User: The target is a type II toxin-antitoxin system RelE/ParE family toxin: MWEVKVGKDVLKRAEKLPPANRKKLLEFIRGLYVTPFPQGFDVVPVKGKKAKKFGKRGVYRVRIGDYRLIYTVNWEDRIISLVELNPRGRAYK

The starting binder is a nanobody: EVQLVESGGGVVQPGGSLRLSCVASRIDSDLDFMAWYRQTPGNQRDWLATIDDELDTHYADSVKGRFTVSRDNAKNTVYLQMNSLRPEDTALYYCRDMDNGYWGQGTLVTVSS

The predicted pose of the binder on its target:
Amino acid sequence: MWEVKVGKDVLKRAEKLPPANRKKLLEFIRGLYVTPFPQGFDVVPVKGKKAKKFGKRGVYRVRIGDYRLIYTVNWEDRIISLVELNPRGRAYK
Amino acid sequence: EVQLVESGGGVVQPGGSLRLSCVASRIDSDLDFMAWYRQTPGNQRDWLATIDDELDTHYADSVKGRFTVSRDNAKNTVYLQMNSLRPEDTALYYCRDMDNGYWGQGTLVTVSS
């Protein structure tokens, strides 16, 4: 249904994930083939300059354990691209 | 905090129509990215539709062509027009402020003969 593309940096970081976080990431990716907003994941839009770079086609962030995954949704071509996988910021905020 | 209140739910026969409303009050931030979700017992909430502040809309495949999301910013209201309703559309319908993660309390839609 959706094409899912995984960026090179995301692949590299995924190889280094703890097994539980890697399992959760794979669950999320499997869901993206069906819907841009899989059940059971807290997805929020990414706004501002970064979002406008993609022409408001949708830039989203989701929590995967101790990591944040940023992905884009191209609605016209039905392509989802995983573009960043970063550790979460400090929780003291 | 923003408060979201859904209304317009009810009982309709298959093939019927309903229009849901989501009124935002106590607005202390932008309501740029608004969405509709629904939930059946024992399941997590499913995304249905989004609308942004430029009126771009997107829909889940299950409702595309039958449901239409719209908004009236002067009234701080988001709507979901639901046409060609089916028994599987029976659910509790939620409005969501996606920017801040807030949910309304829900409005019940029952599609039954």
């Amino acid at each position: 249904m959706w094409e899912v593309k995984v960026g090179k940096d995301v692949l590299k970081r995924a190889e280094k994930l703890p097994p539980a976080n890697r399992k959760k990431l794979l669950e999320f990716i499997r869901g993206l083939y069906v819907t841009p907003f899989p059940q059971g994941f807290d997805v929020v839009p990414v706004k501002g300059k970064k979002a406008k770079k993609f022409g408001k086609r949708g830039v989203y962030r989701v929590r995967i354990g101790d990591y944040r995954l940023i992905y884009t949704v191209n609605w016209e071509d039905r392509i989802i691209s995983l573009v960043e996988l970063n550790p979460r910021g400090r929780a003291y905020k | 905090e923003v408060q979201l209140v859904e209304s317009g739910g009810g009982v309709v026969q298959p093939g019927g129509s309903l229009r849901l409303s989501c009124v935002a009050s106590r607005i202390d931030s932008d309501l740029d990215f608004m969405a509709w979700y629904r939930q059946t017992p024992g399941n997590q909430r499913d995304w249905l539709a989004t609308i942004d502040d430029e009126l771009d809309t997107h829909y889940a495949d299950s409702v595309k062509g039958r449901f239409t999301v719209s908004r009236d910013n002067a009234k701080n209201t988001v709507y979901l027009q639901m046409n060609s309703l089916r028994p599987e559309d029976t659910a509790l319908y939620y409005c969501r402020d996606m920017d801040n993660g807030y949910w309304g309390q829900g409005t019940l839609v029952t599609v039954s003969s």

Where do they meet?

Reply: Around target residues 35–47, where a loop runs into a strand, and at nearby W75 and R78. The nanobody uses both its CDR loops and its framework. Numbering is sequential along each chain, rather than by an antibody scheme. All structures and binding effects here are computed, with nothing measured.

User: In the binder's CDR1, D32 forms a salt bridge with target K47, and F33 rests on target P45. Is D32→F + F33→K predicted to bind more strongly than the start?

Reply: No, far more weakly. No reliable pose emerges. Losing an acid and putting a charge against proline could each hurt, but this design cannot separate them.

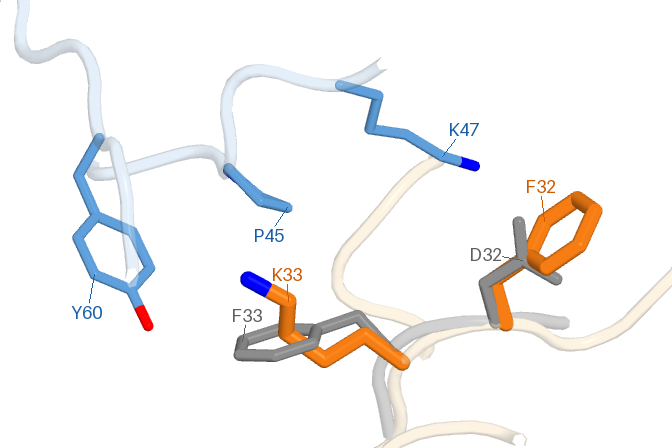
D32→F + F33→K near target P45, K47 and Y60, with old side chains gray, new ones orange and target residues blue. Here and below, any dashes link polar atoms that lie close in one sampled model; the text goes by what most predictions agree on, which may be fewer bonds.

User: Is the binder improved by D32→W alone, replacing that partner of target K47?

Reply: It appears not; predicted binding worsens. W32 finds no lasting contact, and although binder D56 gains a salt bridge with target R57, that probably fails to repay the lost one.

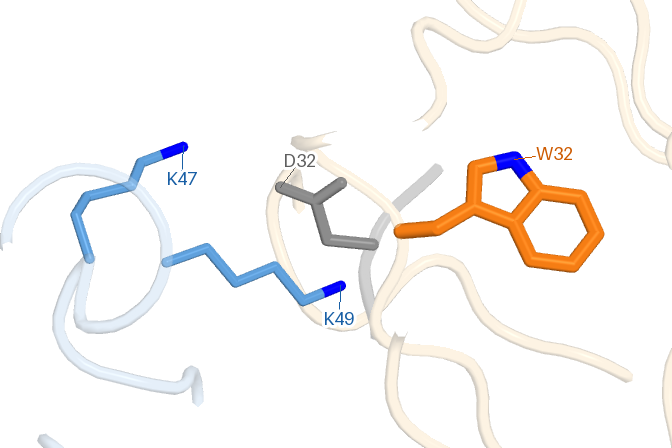
D32→W near target K47 and K49.

User: Binder H58 in CDR2 lies against target W75, and M98 in CDR3 against target F37 and P45. Is H58→I + M98→W predicted to bind more strongly?

Reply: No, it appears to bind much more weakly. The model cannot place it with confidence. Two packing contacts change together, so either could be responsible.

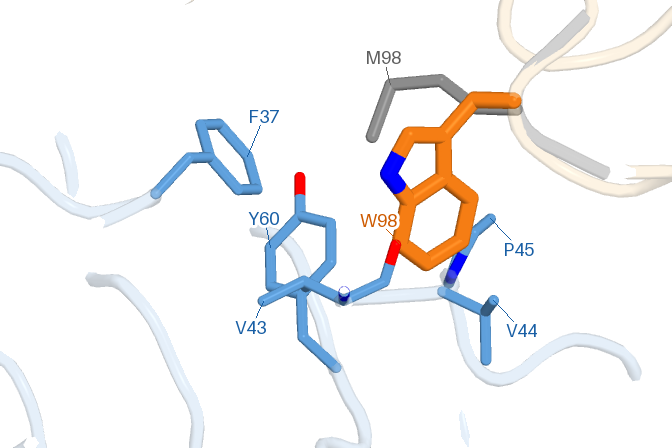
M98→W near target F37, V43, P45 and Y60.

User: Binder D30 in CDR1 has no stable contact, while F33 touches target P45. True or false: D30→N + F33→L is predicted to bind less tightly than the start.

Reply: False; it is predicted to bind more tightly and becomes the running best. N30 stays free, and L33 keeps the P45 contact. Leucine may fit the proline better, but neither mutation can take sole credit.

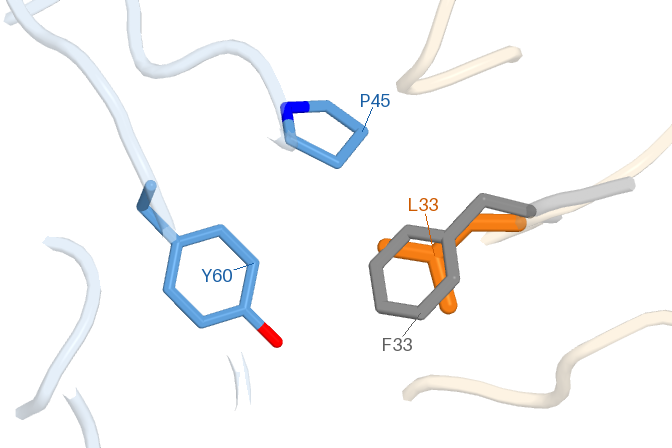
F33→L near target P45 and Y60.

User: Binder D32 still pairs with target K47, and T50 in CDR2 grazes target F37. Does D32→K + T50→Y reduce predicted affinity?

Reply: Yes, sharply, leaving no dependable pose. Lysine could repel K47 and tyrosine could crowd F37, though their effects are not separated.

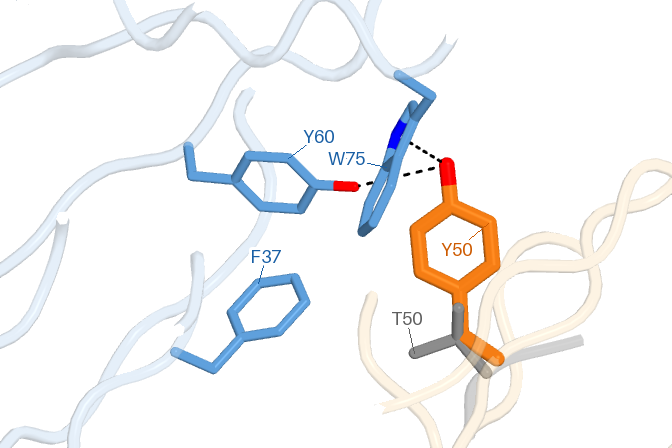
T50→Y near target F37, Y60 and W75.

User: H58→I by itself, changing the binder's contact with target W75: keep or toss?

Reply: Toss; predicted binding worsens greatly. With no trustworthy pose, this mutation is damaging even without M98→W. Branched isoleucine may be a poor substitute for a flat, polar ring against tryptophan.

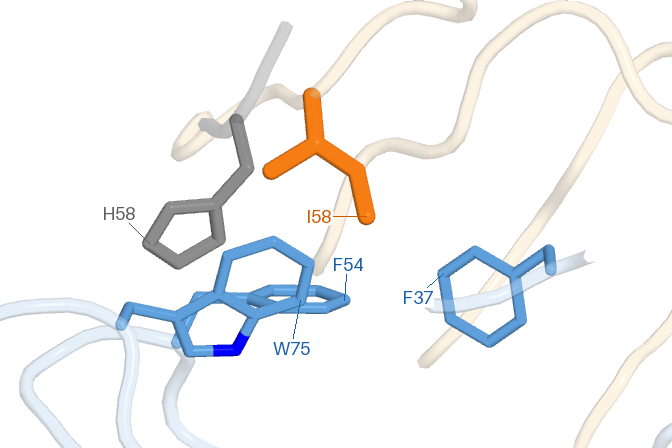
H58→I near target F37, F54 and W75.

User: Is H58→N, a polar replacement beside target W75, a stronger binder than the running best?

Reply: No, it is modelled as far weaker. N58 still touches W75, but binder D99 loses its salt bridge with target K47. Polarity alone seems insufficient, so histidine's shape probably matters too.

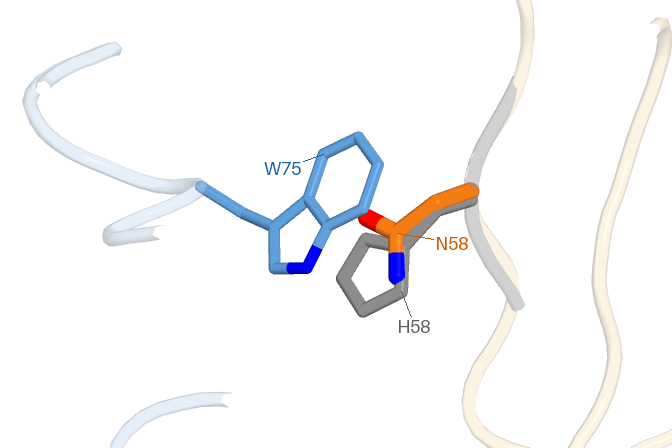
H58→N beside target W75.

User: Is the binder improved by D99→Y, replacing that CDR3 partner of target K47?

Reply: It appears not; predicted binding worsens. Y99 settles on target V44 and the pose shifts. Binder L33 gains target V43 and Y60, and binder Y37 hydrogen-bonds to the target F37 backbone. However, binder D32 loses its K47 salt bridge, and binder Q44 leaves target Q39 and G40. Accommodating the ring may cost more than it returns.

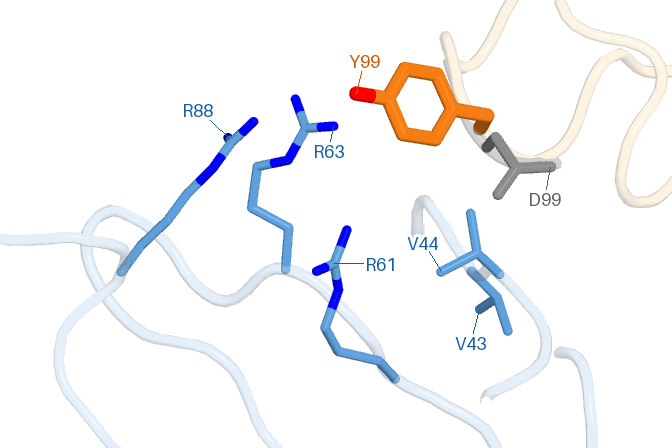
D99→Y near target V43, V44, R61 and R63.

User: Binder L33 sits on target P45. Is L33→W predicted to bind more strongly?

Reply: No, it appears to bind far more weakly, and no convincing pose is found. Tryptophan is probably too large for a space that accepts leucine or phenylalanine.

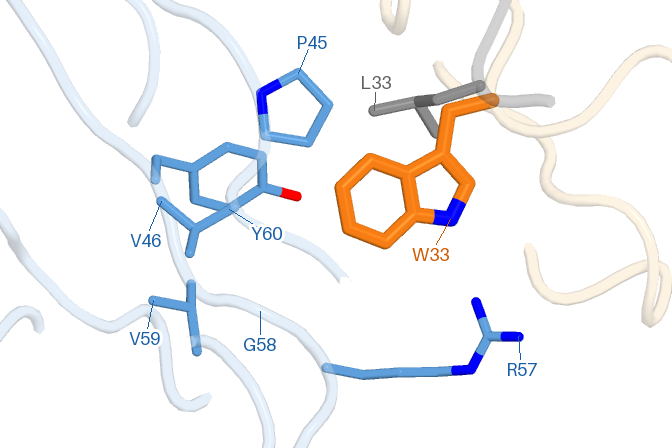
L33→W near target P45, V46 and Y60.

User: Binder D53 in CDR2 makes no steady target contact. True or false: D53→S is predicted to bind less tightly than the running best.

Reply: False; predicted binding is tighter, and this becomes the running best. S53 makes no steady contact either, so contacts don't explain the gain. Removing one charge from an acidic loop might help it settle.

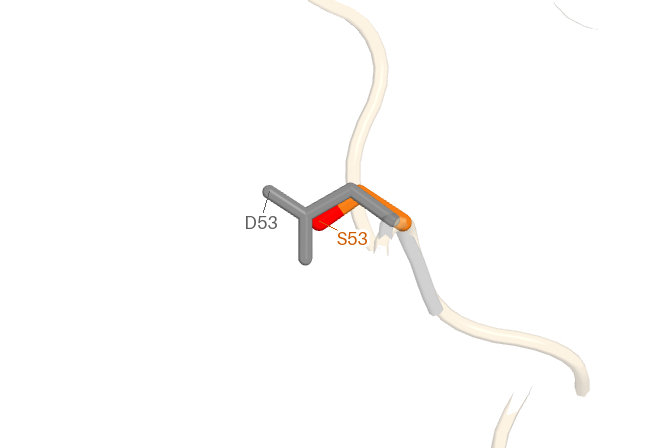
D53→S, with no target residue close enough to draw.

User: Its neighbor, binder E54, now forms a salt bridge with target R57. Does E54→D reduce predicted affinity?

Reply: No, it leaves it about the same, and E54 stays. The shorter aspartate loses the bridge, suggesting that this pairing contributes little.

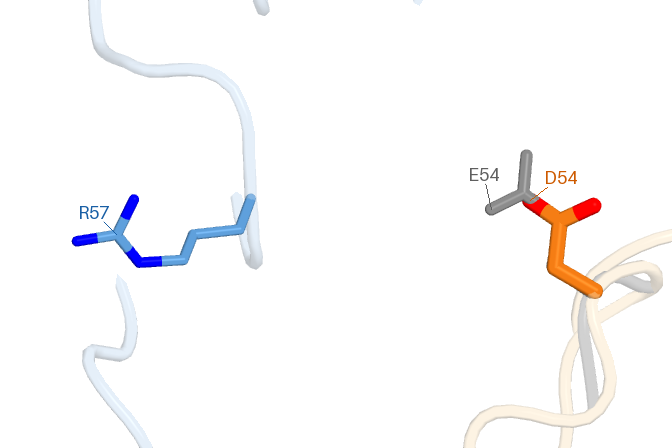
E54→D near target R57.

User: Binder M98 nestles against target F37 and P45. M98→L: keep or toss?

Reply: Toss; predicted binding falls steeply, and the pose becomes uncertain. Leucine is similarly hydrophobic, so the site likely needs methionine's flexible, unbranched shape.

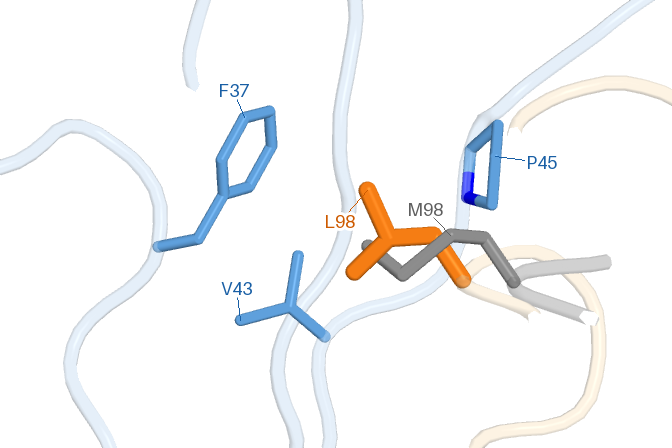
M98→L near target F37, V43 and P45.

User: Binder D99 still pairs with target K47. Is D99→G a stronger binder than the running best?

Reply: Yes, it is predicted to be stronger, and it is carried forward. The pose shifts, and G99 forms a backbone-to-backbone hydrogen bond with target V43. Binder D32 gains target P45, L33 gains target Y60, and Y37 bonds to the target F37 backbone. Besides the K47 bridge, binder D46 loses target Q39 and binder E54 loses target R57. Unlike tyrosine, glycine may let CDR3 lie close along the target strand.

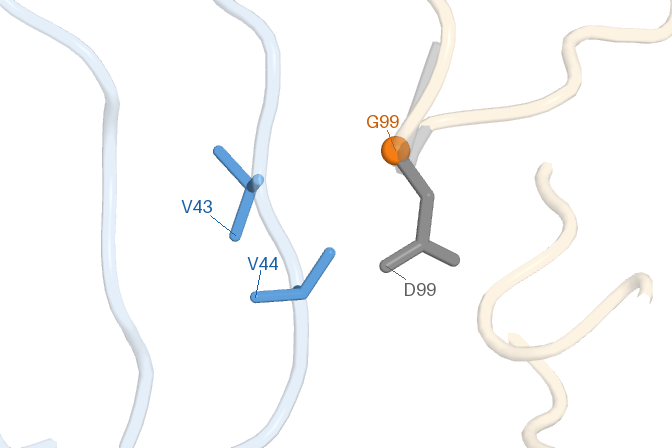
D99→G near target V43 and V44.

User: In CDR3, binder R96 pairs with target D42 and bonds to the target F41 backbone, while G99 bonds to target V43. Is the binder improved by R96→M + G99→W?

Reply: It appears not; predicted binding is much worse, with no reliable pose. Methionine cannot replace arginine's polar bonds, and tryptophan may obstruct the strand. Either could be the cause.

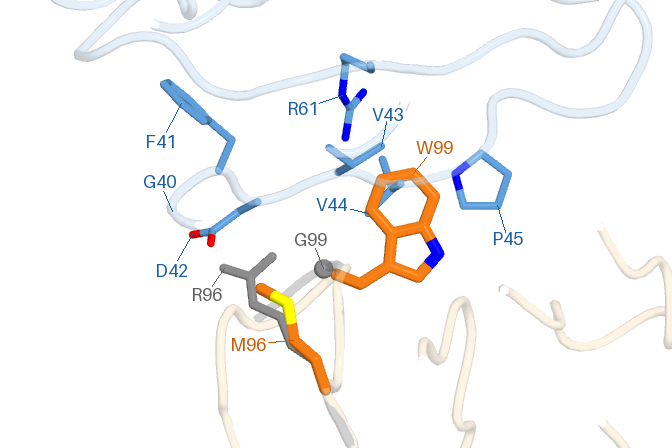
R96→M + G99→W near target F41, D42, V43 and V44.

User: Binder L33 now touches both P45 and Y60 on the target. Is L33→S predicted to bind more strongly?

Reply: No, it appears to bind much more weakly. S33 only brushes P45, and the pose moves. Binder D32 trades target P45 for K47, and binder Y37 loses target F37 and Q39, despite new contacts from binder Q44 and M98. Serine seems too small and polar to hold this patch.

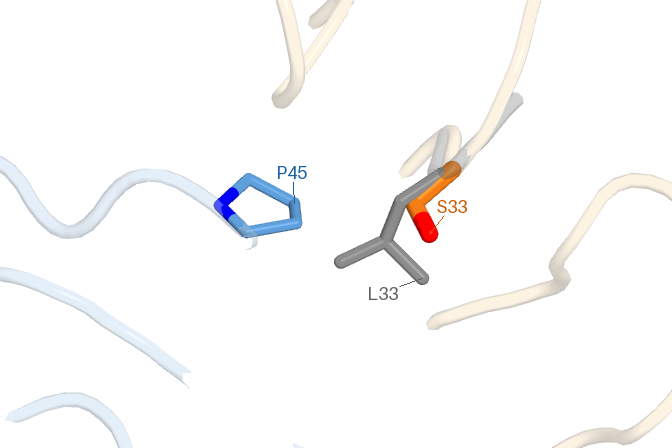
L33→S near target P45.

User: True or false: L33→I, at that same contact with target P45 and Y60, is predicted to bind less tightly.

Reply: True, far less tightly in the model. I33 keeps P45 but loses Y60, and the pose shifts. Binder D32, Y37 and E54 lose contacts with target P45, F37 and K47, respectively. The size is unchanged, so branching next to the backbone is the likely problem.

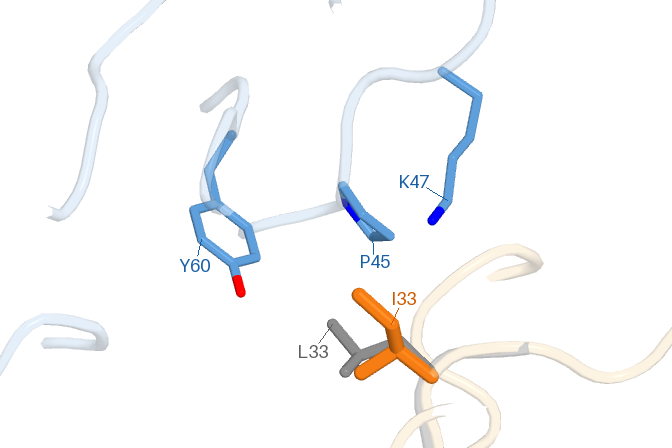
L33→I near target P45, K47 and Y60.

User: Binder D56 in CDR2 has no lasting contact, and N100 in CDR3 skims target D42. Does D56→F + N100→R reduce predicted affinity?

Reply: Yes, greatly. F56 leans on target R57, while R100 still only skims D42. These contacts don't explain the drop. Both mutations make the binder more positive, which may suit this lysine- and arginine-rich target poorly.

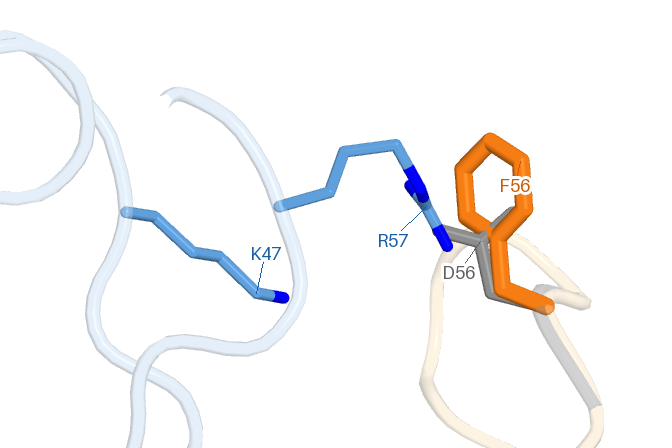
D56→F near target K47 and R57.

User: Binder H58 now hydrogen-bonds to target W75 as well as packing on it, and G99 bonds to target V43. H58→F + G99→H: keep or toss?

Reply: Toss; predicted binding is far worse, and no pose is convincing. Phenylalanine lacks histidine's hydrogen-bonding nitrogens, and a side chain at 99 may crowd the strand, but the blame cannot be divided.

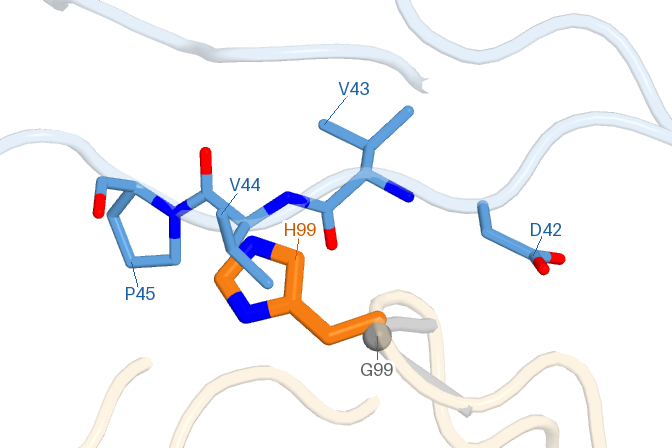
G99→H near target D42, V43, V44 and P45.

User: Which design is best overall?

Reply: The one carrying D30→N + F33→L + D53→S + D99→G. It is predicted to bind far better than the start, with a confidently modelled interface.

Its sequence is: EVQLVESGGGVVQPGGSLRLSCVASRIDSNLDLMAWYRQTPGNQRDWLATIDSELDTHYADSVKGRFTVSRDNAKNTVYLQMNSLRPEDTALYYCRDMGNGYWGQGTLVTVSS

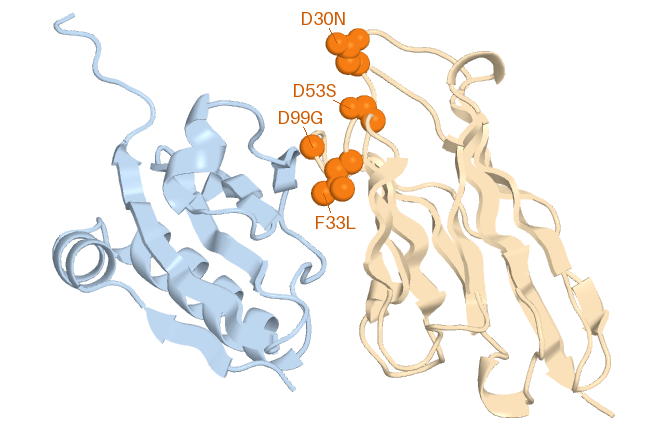
The final complex, with the target pale blue, the binder pale orange and the mutated side chains as orange spheres.

User: What does this target want from a binder?

Reply: The predictions favor closely fitted side chains and backbone pairing. On the binder, that means leucine at 33 against target P45 and Y60, histidine at 58 against target W75, and flexible methionine at 98 against target F37 and V43. Glycine is favored at 99, where it joins M98 in bonding to the V43 backbone.

Around these, binder W47 covers target P36, F37 and W75, while binder Y37, R45 and W103 surround target Q39. Binder R96 pairs with target D42, D61 with target R78, and D52 and E54 with target K47. None of these framework contacts, nor R96, is varied alone, so their individual worth is uncertain. The predictions also favor keeping aspartate at binder 32 and using serine at 53.

They disfavor bulky rings at 32 or 99, tryptophan, serine or isoleucine at 33, and the replacements tried at 58 and 98. Even swaps that look conservative, such as L33→I and M98→L, carry a large predicted cost.